# Designing a nanobody against a bacterial precorrin-2 dehydrogenase

The target is the bifunctional precorrin-2 dehydrogenase/sirohydrochlorin ferrochelatase of Peptostreptococcus porci, or possibly one domain of it. The site is a largely helical patch of nonpolar and charged residues, and the binder is a nanobody. All structures and binding effects here are computed estimates that experiments would have to confirm.

Target sequence: MFFPMMIDIEQMKVLIVGGGKIAYRKYNNVAMYANNITIVAKSFNESFLKEEFLKDNTDVKLLEKGFELSDLDGYDMVYAATDDRALNMAISEHCHSKKILVNSVDNHENSSFINMG

Starting nanobody: QVQLQESGGGLVQPGGSLRLSCAASGTDSSLKSVGWYRQAPGKERELVASILRSGRIIYAESVEGRFTISRDNVKNTLYLQMNSLKPEDTAMYYCRDYDTGSWGQGTQVTVSS

Co-folded model of the target and the binder:
């Protein structure tokens, strides 16, 4: 059961898993509140690669690699934002077992937090 | 350090059955969070079925009721029982270990009359 609260995430380590349009949207939303964001994907949508984006978002870390579950370790908050729902569920299970906050973009049932609005 | 090897593919008539296997070897090979994917010519690789560490099973809608995923933790082997095969099931089938991000090399399944 979700409990409404306001959390200061400015200093949290945030990981977004995925490089598509959904991941891009999540980044733009969370970037207004968090200073330490990493995005991991095998490839990145063209929106991430535009000069305008790169110039305006110099602090974000883009990791182009094949994803593995150990990549989740050490983060405070994770967005499972891939187009692969089985991978998103595997991410959610790992995060729950490690008590990492996780938002699965395709199913709130697998999330430990949701964003309002 | 996980090495994945698929087998059991082949040519089969519509309505037929195949059983795919994926053997894991190497250090810490346990096949805990794993899945089957497929890629038809000219298409992107897509999820077929997964079995997660918790035992939770996920099927693509297109194969639900026809395919069964299972694993044997003693043999370190992932299985896909494929029944009622259709021409649209024709693809290269891959196993994936989510923990390591590793993929197998694939086994071809061809369904044609």
């Amino acid at each position: 059961m979700f409990f409404p609260m306001m959390i200061d995430i400015e200093q949290m380590k945030v990981l977004i898993v995925g490089g598509g349009k959904i991941a891009y949207r999540k980044y733009n939303n969370v970037a207004m509140y968090a200073n330490n964001i990493t995005i991991v994907a095998k490839s990145f949508n063209e929106s991430f690669l535009k000069e305008e984006f790169l110039k305006d978002n110099t602090d974000v870390k883009l990791l182009e690699k094949g994803f593995e579950l150990s990549d989740l370790d050490g983060y405070d908050m994770v967005y499972a934002a891939t187009d692969d729902r089985a991978l998103n569920m595997a991410i959610s299970e790992h995060c729950h077992s490690k008590k990492i906050l996780v938002n699965s973009v395709d199913n709130h049932e697998n999330s430990s937090f949701i964003n309002m609005g | 350090q996980v090495q994945l090897q698929e087998s059991g593919g082949g040519l089969v008539q519509p309505g037929g059955s195949l059983r795919l296997s994926c053997a894991a070897s190497g250090t810490d090979s346990s096949l805990k969070s794993v899945g089957w994917y497929r890629q038809a010519p000219g298409k992107e690789r897509e999820l077929v079925a997964s079995i997660l560490r918790s035992g939770r099973i996920i099927y693509a809608e297109s194969v639900e009721g026809r395919f069964t995923i299972s694993r044997d933790n003693v043999k370190n082997t992932l299985y896909l029982q494929m029944n009622s095969l259709k021409p649209e099931d024709t693809a290269m089938y891959y196993c994936r270990d989510y923990d390591t991000g590793s993929w197998g090399q694939g086994t071809q399944v061809t369904v044609s009359s």

Numbering is sequential along each chain, not by an antibody scheme. Every edit is made to the nanobody, and each trial is compared with the reference, the best design so far. Edits are carried forward only when they improve on it.

## The CDR loops and the target's helical face

What does S50→Y do in CDR2, where serine only grazes target A86? The design ranks far lower, and no reliable bound arrangement emerges. There is probably too little room here for a tyrosine ring.

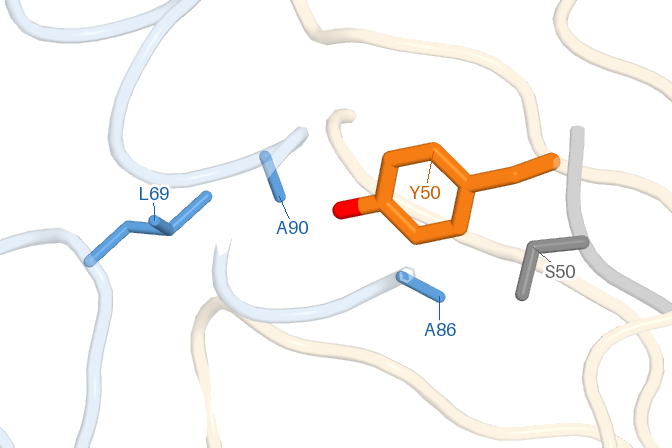
S50→Y with target L69, A86 and A90, showing the old side chain in gray, the new in orange and the target in blue. Here and below, any dashes link polar atoms that lie close in one sampled model; some don't hold up in repeat predictions, and the text doesn't count them.

How does R53→T + R56→G fare, given that in CDR2 R53 brushes target E93, while R56 rests on target M89 and hydrogen-bonds to target N110? The pair is predicted to bind more weakly. T53 gains a backbone hydrogen bond to target E93 and binder Y98 engages target L69, but G56 makes no lasting contact. Losing that side chain, or loosening the loop with glycine, may outweigh the gains.

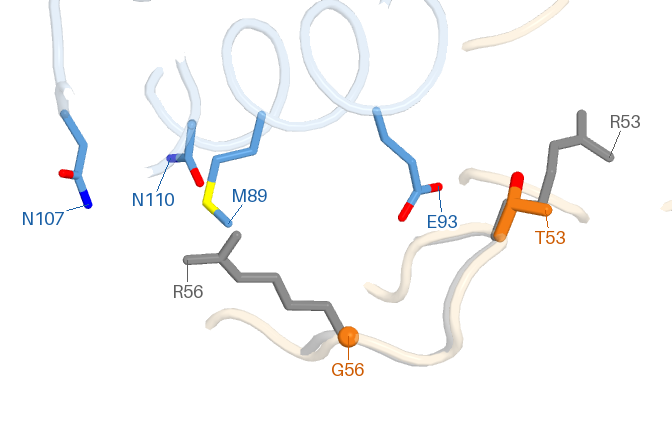
R53→T + R56→G with target M89, E93, N107 and N110.

What about S30→G + K32→D in CDR1, where neither original residue keeps hold of the target? The ranking is essentially unchanged. The new residues make no lasting contact either, which probably explains why even a charge reversal is tolerated.

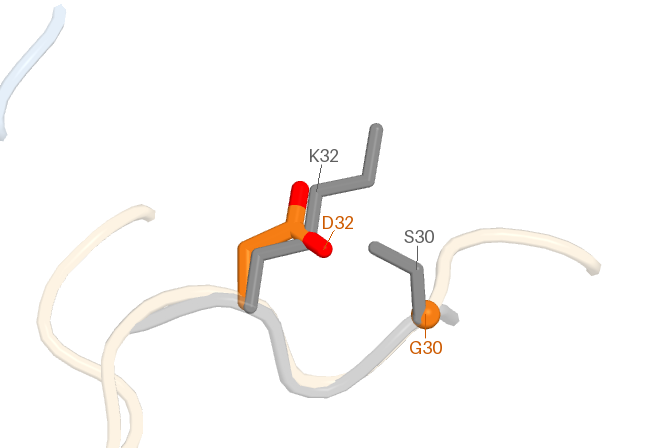
S30→G + K32→D, with no target residue near enough to draw.

In CDR3, Y98 lies against target L87 and A90, and T100 skims target E68, so what follows from Y98→N + T100→R? The variant is expected to be a much weaker binder and cannot be placed with confidence. Small, polar asparagine may leave the nonpolar surface uncovered, though the arginine could also contribute.

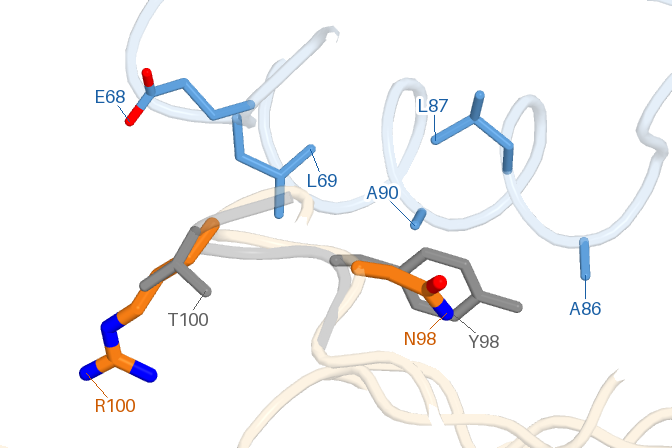
Y98→N + T100→R laid onto the reference pose, with target E68, L69, A86, L87 and A90.

What happens with Y59→T + Y98→W, which alters that same ring along with a CDR2 residue that has a backbone hydrogen bond to target R85? It comes out far behind in the prediction, with no dependable pose. Tryptophan may be too bulky, or Y59 may support the shape of CDR2; this trial cannot separate the two.

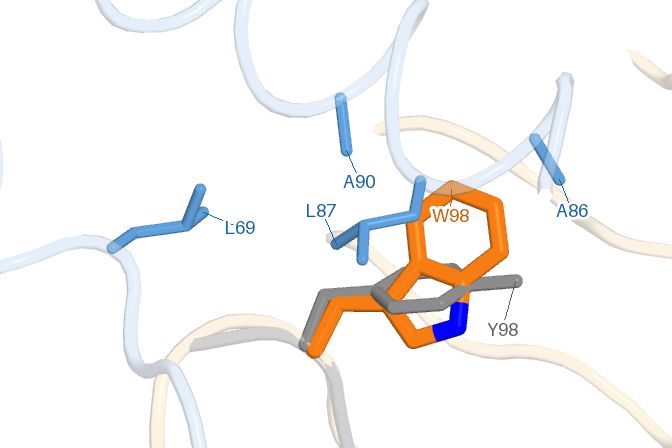
Y98→W laid onto the reference pose, with target L69, A86, L87 and A90.

## CDR2 and its neighbours around target M89

What comes of L52→Y + I58→W, when L52 covers target M89, A90 and E93, and I58 meets target A86 and M89? This design ranks lower. Y52 keeps leucine's contacts and adds target A86, but W58 shifts to target R85, and binder Y59 loses its backbone bond to that residue. The two large rings may crowd the helix.

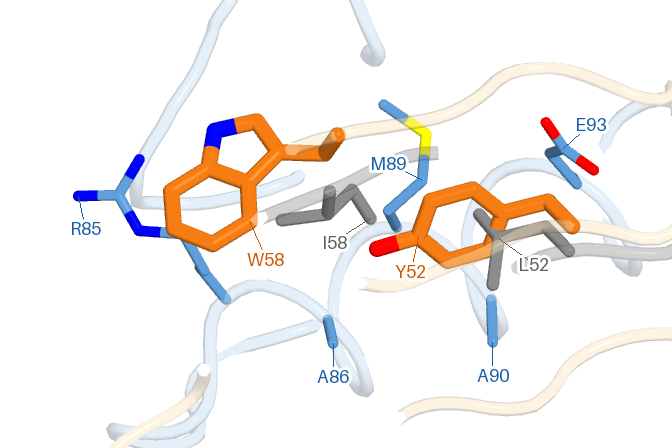
L52→Y + I58→W with target R85, A86, M89, A90 and E93.

How does L52→N + R53→K compare, replacing the same leucine and the arginine that grazes target E93? It is predicted to bind far more weakly, and its placement is uncertain. Lysine preserves the charge, so the likelier cause is a polar amide facing nonpolar target M89 and A90.

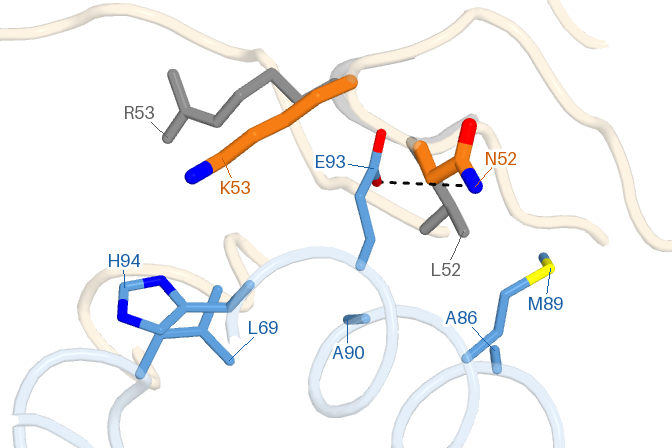
L52→N + R53→K with target L69, A86, M89, A90, E93 and H94.

And L52→V + R96→I, which changes that leucine together with the CDR3 arginine that forms a salt bridge to target D84? The pair falls far behind in the prediction, yielding no convincing complex. Valine may be too short to cover the helix, and isoleucine cannot form the salt bridge, but neither effect is isolated.

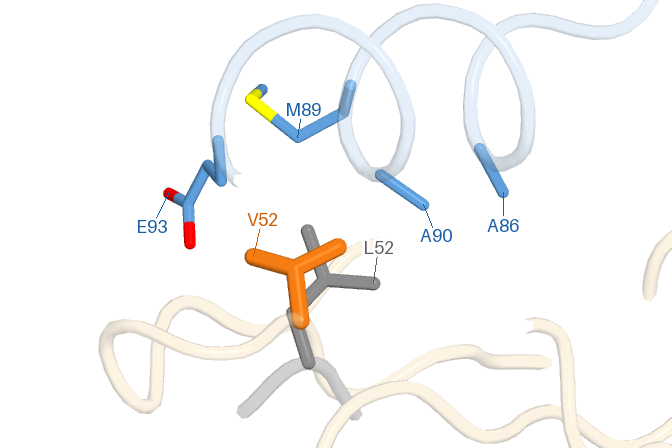
L52→V with target A86, M89, A90 and E93.

What does R56→Y do alone, replacing the arginine that reaches target M89 and N110? It ranks about level with the reference. Tyrosine stays against target M89 without the bond to target N110, while binder R53 gains a backbone hydrogen bond to target E93. Neither the positive charge nor the lost bond appears essential.

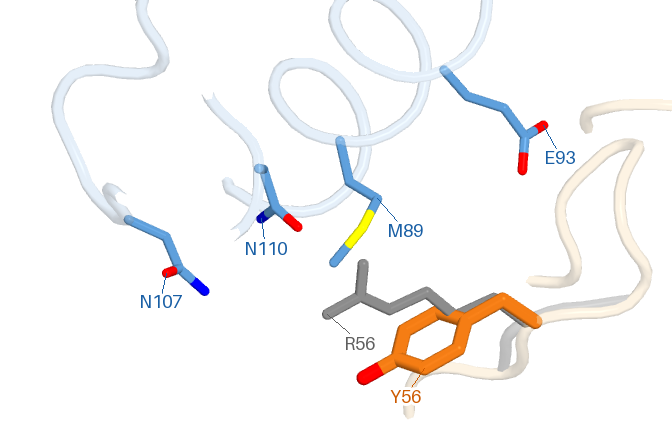
R56→Y with target M89, E93, N107 and N110.

Where does L52→F lead, at the leucine lying over target M89, A90 and E93? The design is predicted to bind more tightly and becomes the reference. Phenylalanine keeps those contacts and adds target A86, which binder I58 gives up. Its broad nonpolar ring probably covers the methionine and small alanines more fully.

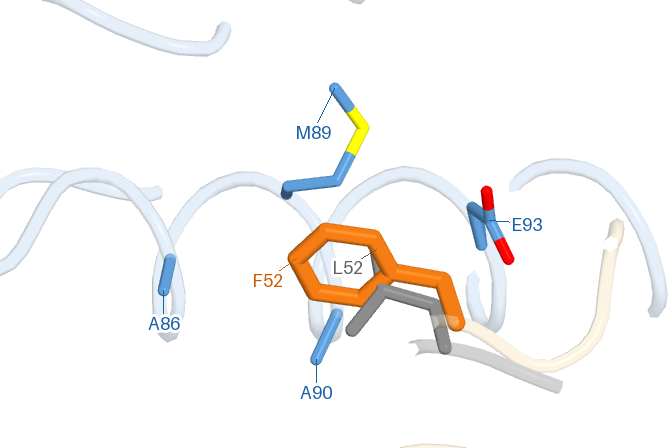
L52→F with target A86, M89, A90 and E93.

## The acidic residues, target D84 and E93

With F52 in place, what is the effect of R96→Y on a design whose arginine pairs with target D84? Predicted binding hardly moves, so R96 stays. Tyrosine only brushes target F67, and the salt bridge is gone. That bridge may be worth little overall, since pairing charges also costs them favorable contact with water.

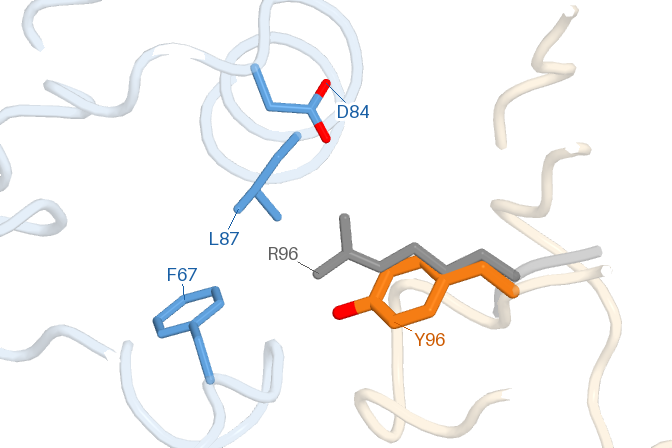
R96→Y with target F67, D84 and L87.

What of S54→N, where the CDR2 serine holds target E93 through both backbone and side-chain hydrogen bonds? The variant ranks far lower. Asparagine still touches and hydrogen-bonds to the glutamate, but the backbone bond disappears. Serine's short side chain probably lets the loop approach closely enough to make both.

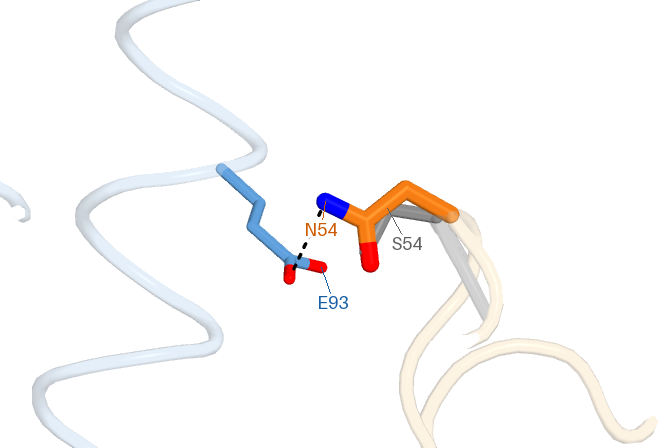
S54→N with target E93.

## The nonpolar patch around target A86 and A90

How does Y98→L fare, now that the tyrosine spans target A86, L87 and A90? It is expected to be a weaker binder. Leucine keeps the alanines but loses target L87, and binder framework residue L47 loses contact with target R85. Being nonpolar seems insufficient without the ring's reach and shape.

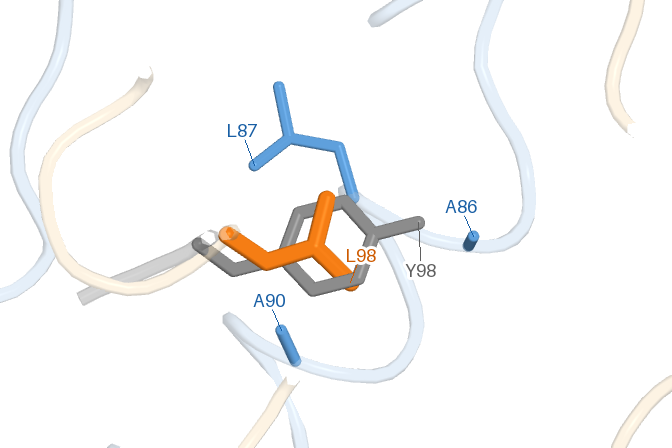
Y98→L with target A86, L87 and A90.

What follows from I58→P, where isoleucine leans on target M89? The design comes out far behind in the prediction and has no trustworthy pose. Proline restricts the backbone and removes its amide hydrogen, so it may distort the strand that carries binder Y59 toward target R85.

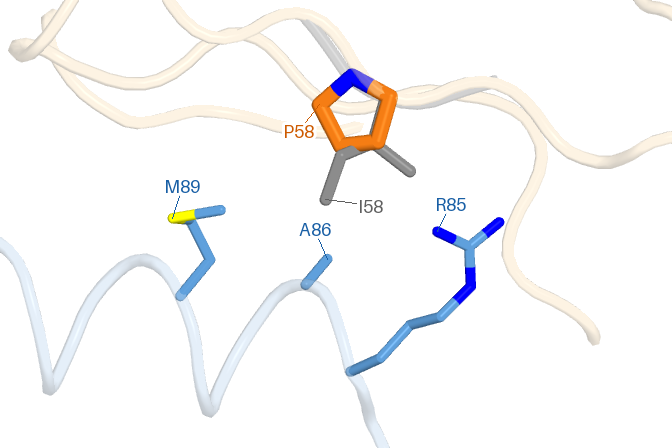
I58→P laid onto the reference pose, with target R85, A86 and M89.

What happens under F52→V + Y98→P, replacing rings that together cover target A86, L87, M89, A90 and E93? The nanobody is predicted to bind much more weakly, and its position is unresolved. Losing both rings probably strips away much of the nonpolar contact, and proline may also bend CDR3.

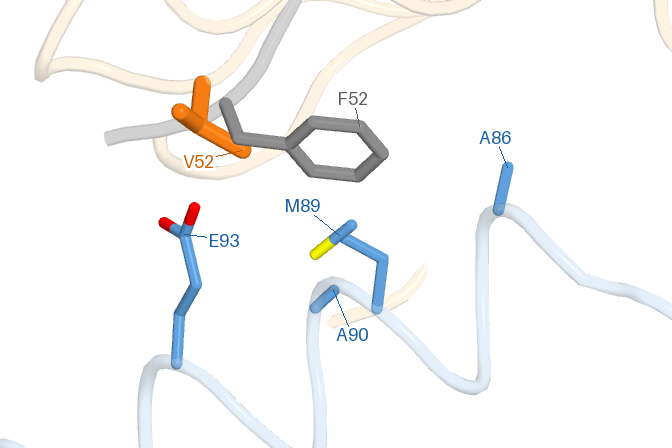
F52→V with target A86, M89, A90 and E93.

And I58→G, again at the isoleucine beside target M89? This ranks far lower, with no reliable complex to inspect. Glycine offers nothing to lay against the methionine and makes the backbone more flexible, and either could explain the result.

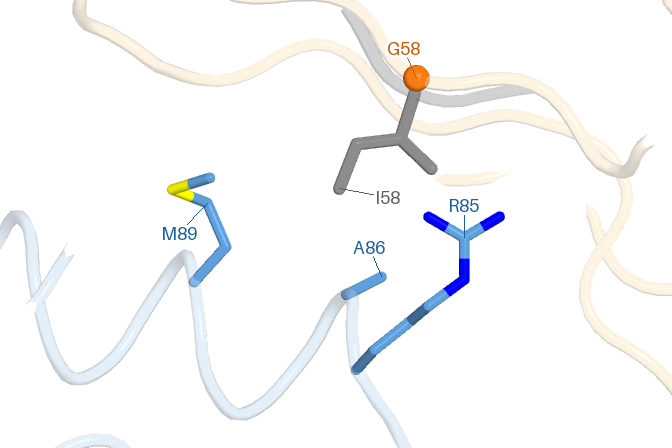
I58→G laid onto the reference pose, with target R85, A86 and M89.

## The edges at target E93 and L69

What does S54→D + D99→R do, when S54 bonds to target E93 and CDR3's D99 rests against target L69, hydrogen-bonded backbone to backbone? A much weaker binder is expected, and no pose is well supported. Aspartate would plausibly repel target E93, although the charge reversal at binder position 99 may also matter.

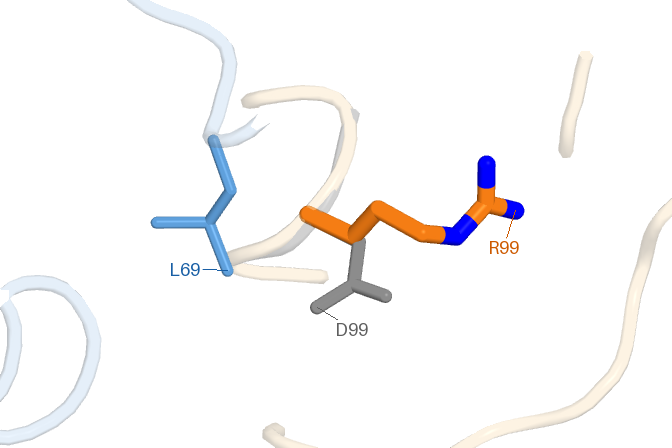
D99→R laid onto the reference pose, with target L69.

How does R56→N + D99→E compare, given that R56 contacts target M89 and N110, and D99 contacts target L69? It comes out ahead in the prediction and becomes the reference. N56 trades the arginine's contacts for a hydrogen bond to target E93, while E99 keeps the backbone bond and contact with target L69. The added bond is a plausible reason, but neither edit is tested alone.

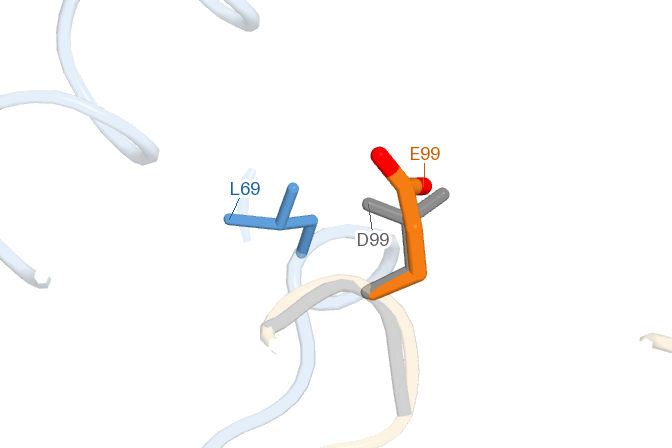
D99→E with target L69.

## The whole interface

The best design carries L52→F + R56→N + D99→E. It ranks far higher than the starting nanobody, and its interface is predicted with confidence.

Final nanobody: QVQLQESGGGLVQPGGSLRLSCAASGTDSSLKSVGWYRQAPGKERELVASIFRSGNIIYAESVEGRFTISRDNVKNTLYLQMNSLKPEDTAMYYCRDYETGSWGQGTQVTVSS

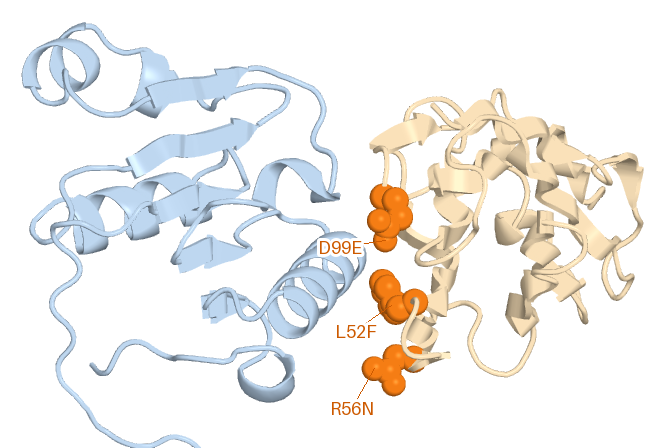
The final complex, with the target in pale blue, the nanobody in pale orange and side chains that differ from the start as orange spheres.

The predictions favor a binder that covers the target helix with aromatic and other nonpolar side chains. Phenylalanine suits binder position 52, over target A86, M89, A90 and E93. Tyrosine suits position 98, over target A86, L87 and A90, and isoleucine suits position 58, beside target M89.

Around this core, they favor small, neutral hydrogen-bond donors facing target E93: serine at binder position 54 and, less certainly, asparagine at 56. An acidic residue at 99 is compatible with the backbone bond to target L69. Binder Y37 meets target D84, binder L47 meets target R85 and A86, and binder Y59 bonds to target R85, but no trial isolates their worth. Binder positions 30 and 32 accept the edits tried, and 56 and 96 each tolerate tyrosine.

The predictions disfavor a bulky ring at binder position 50, asparagine at 54, glycine or proline at 58, and leucine at 98. Paired edits also caution against small side chains at 52, a negative charge at 54 and the other replacements tried for Y98.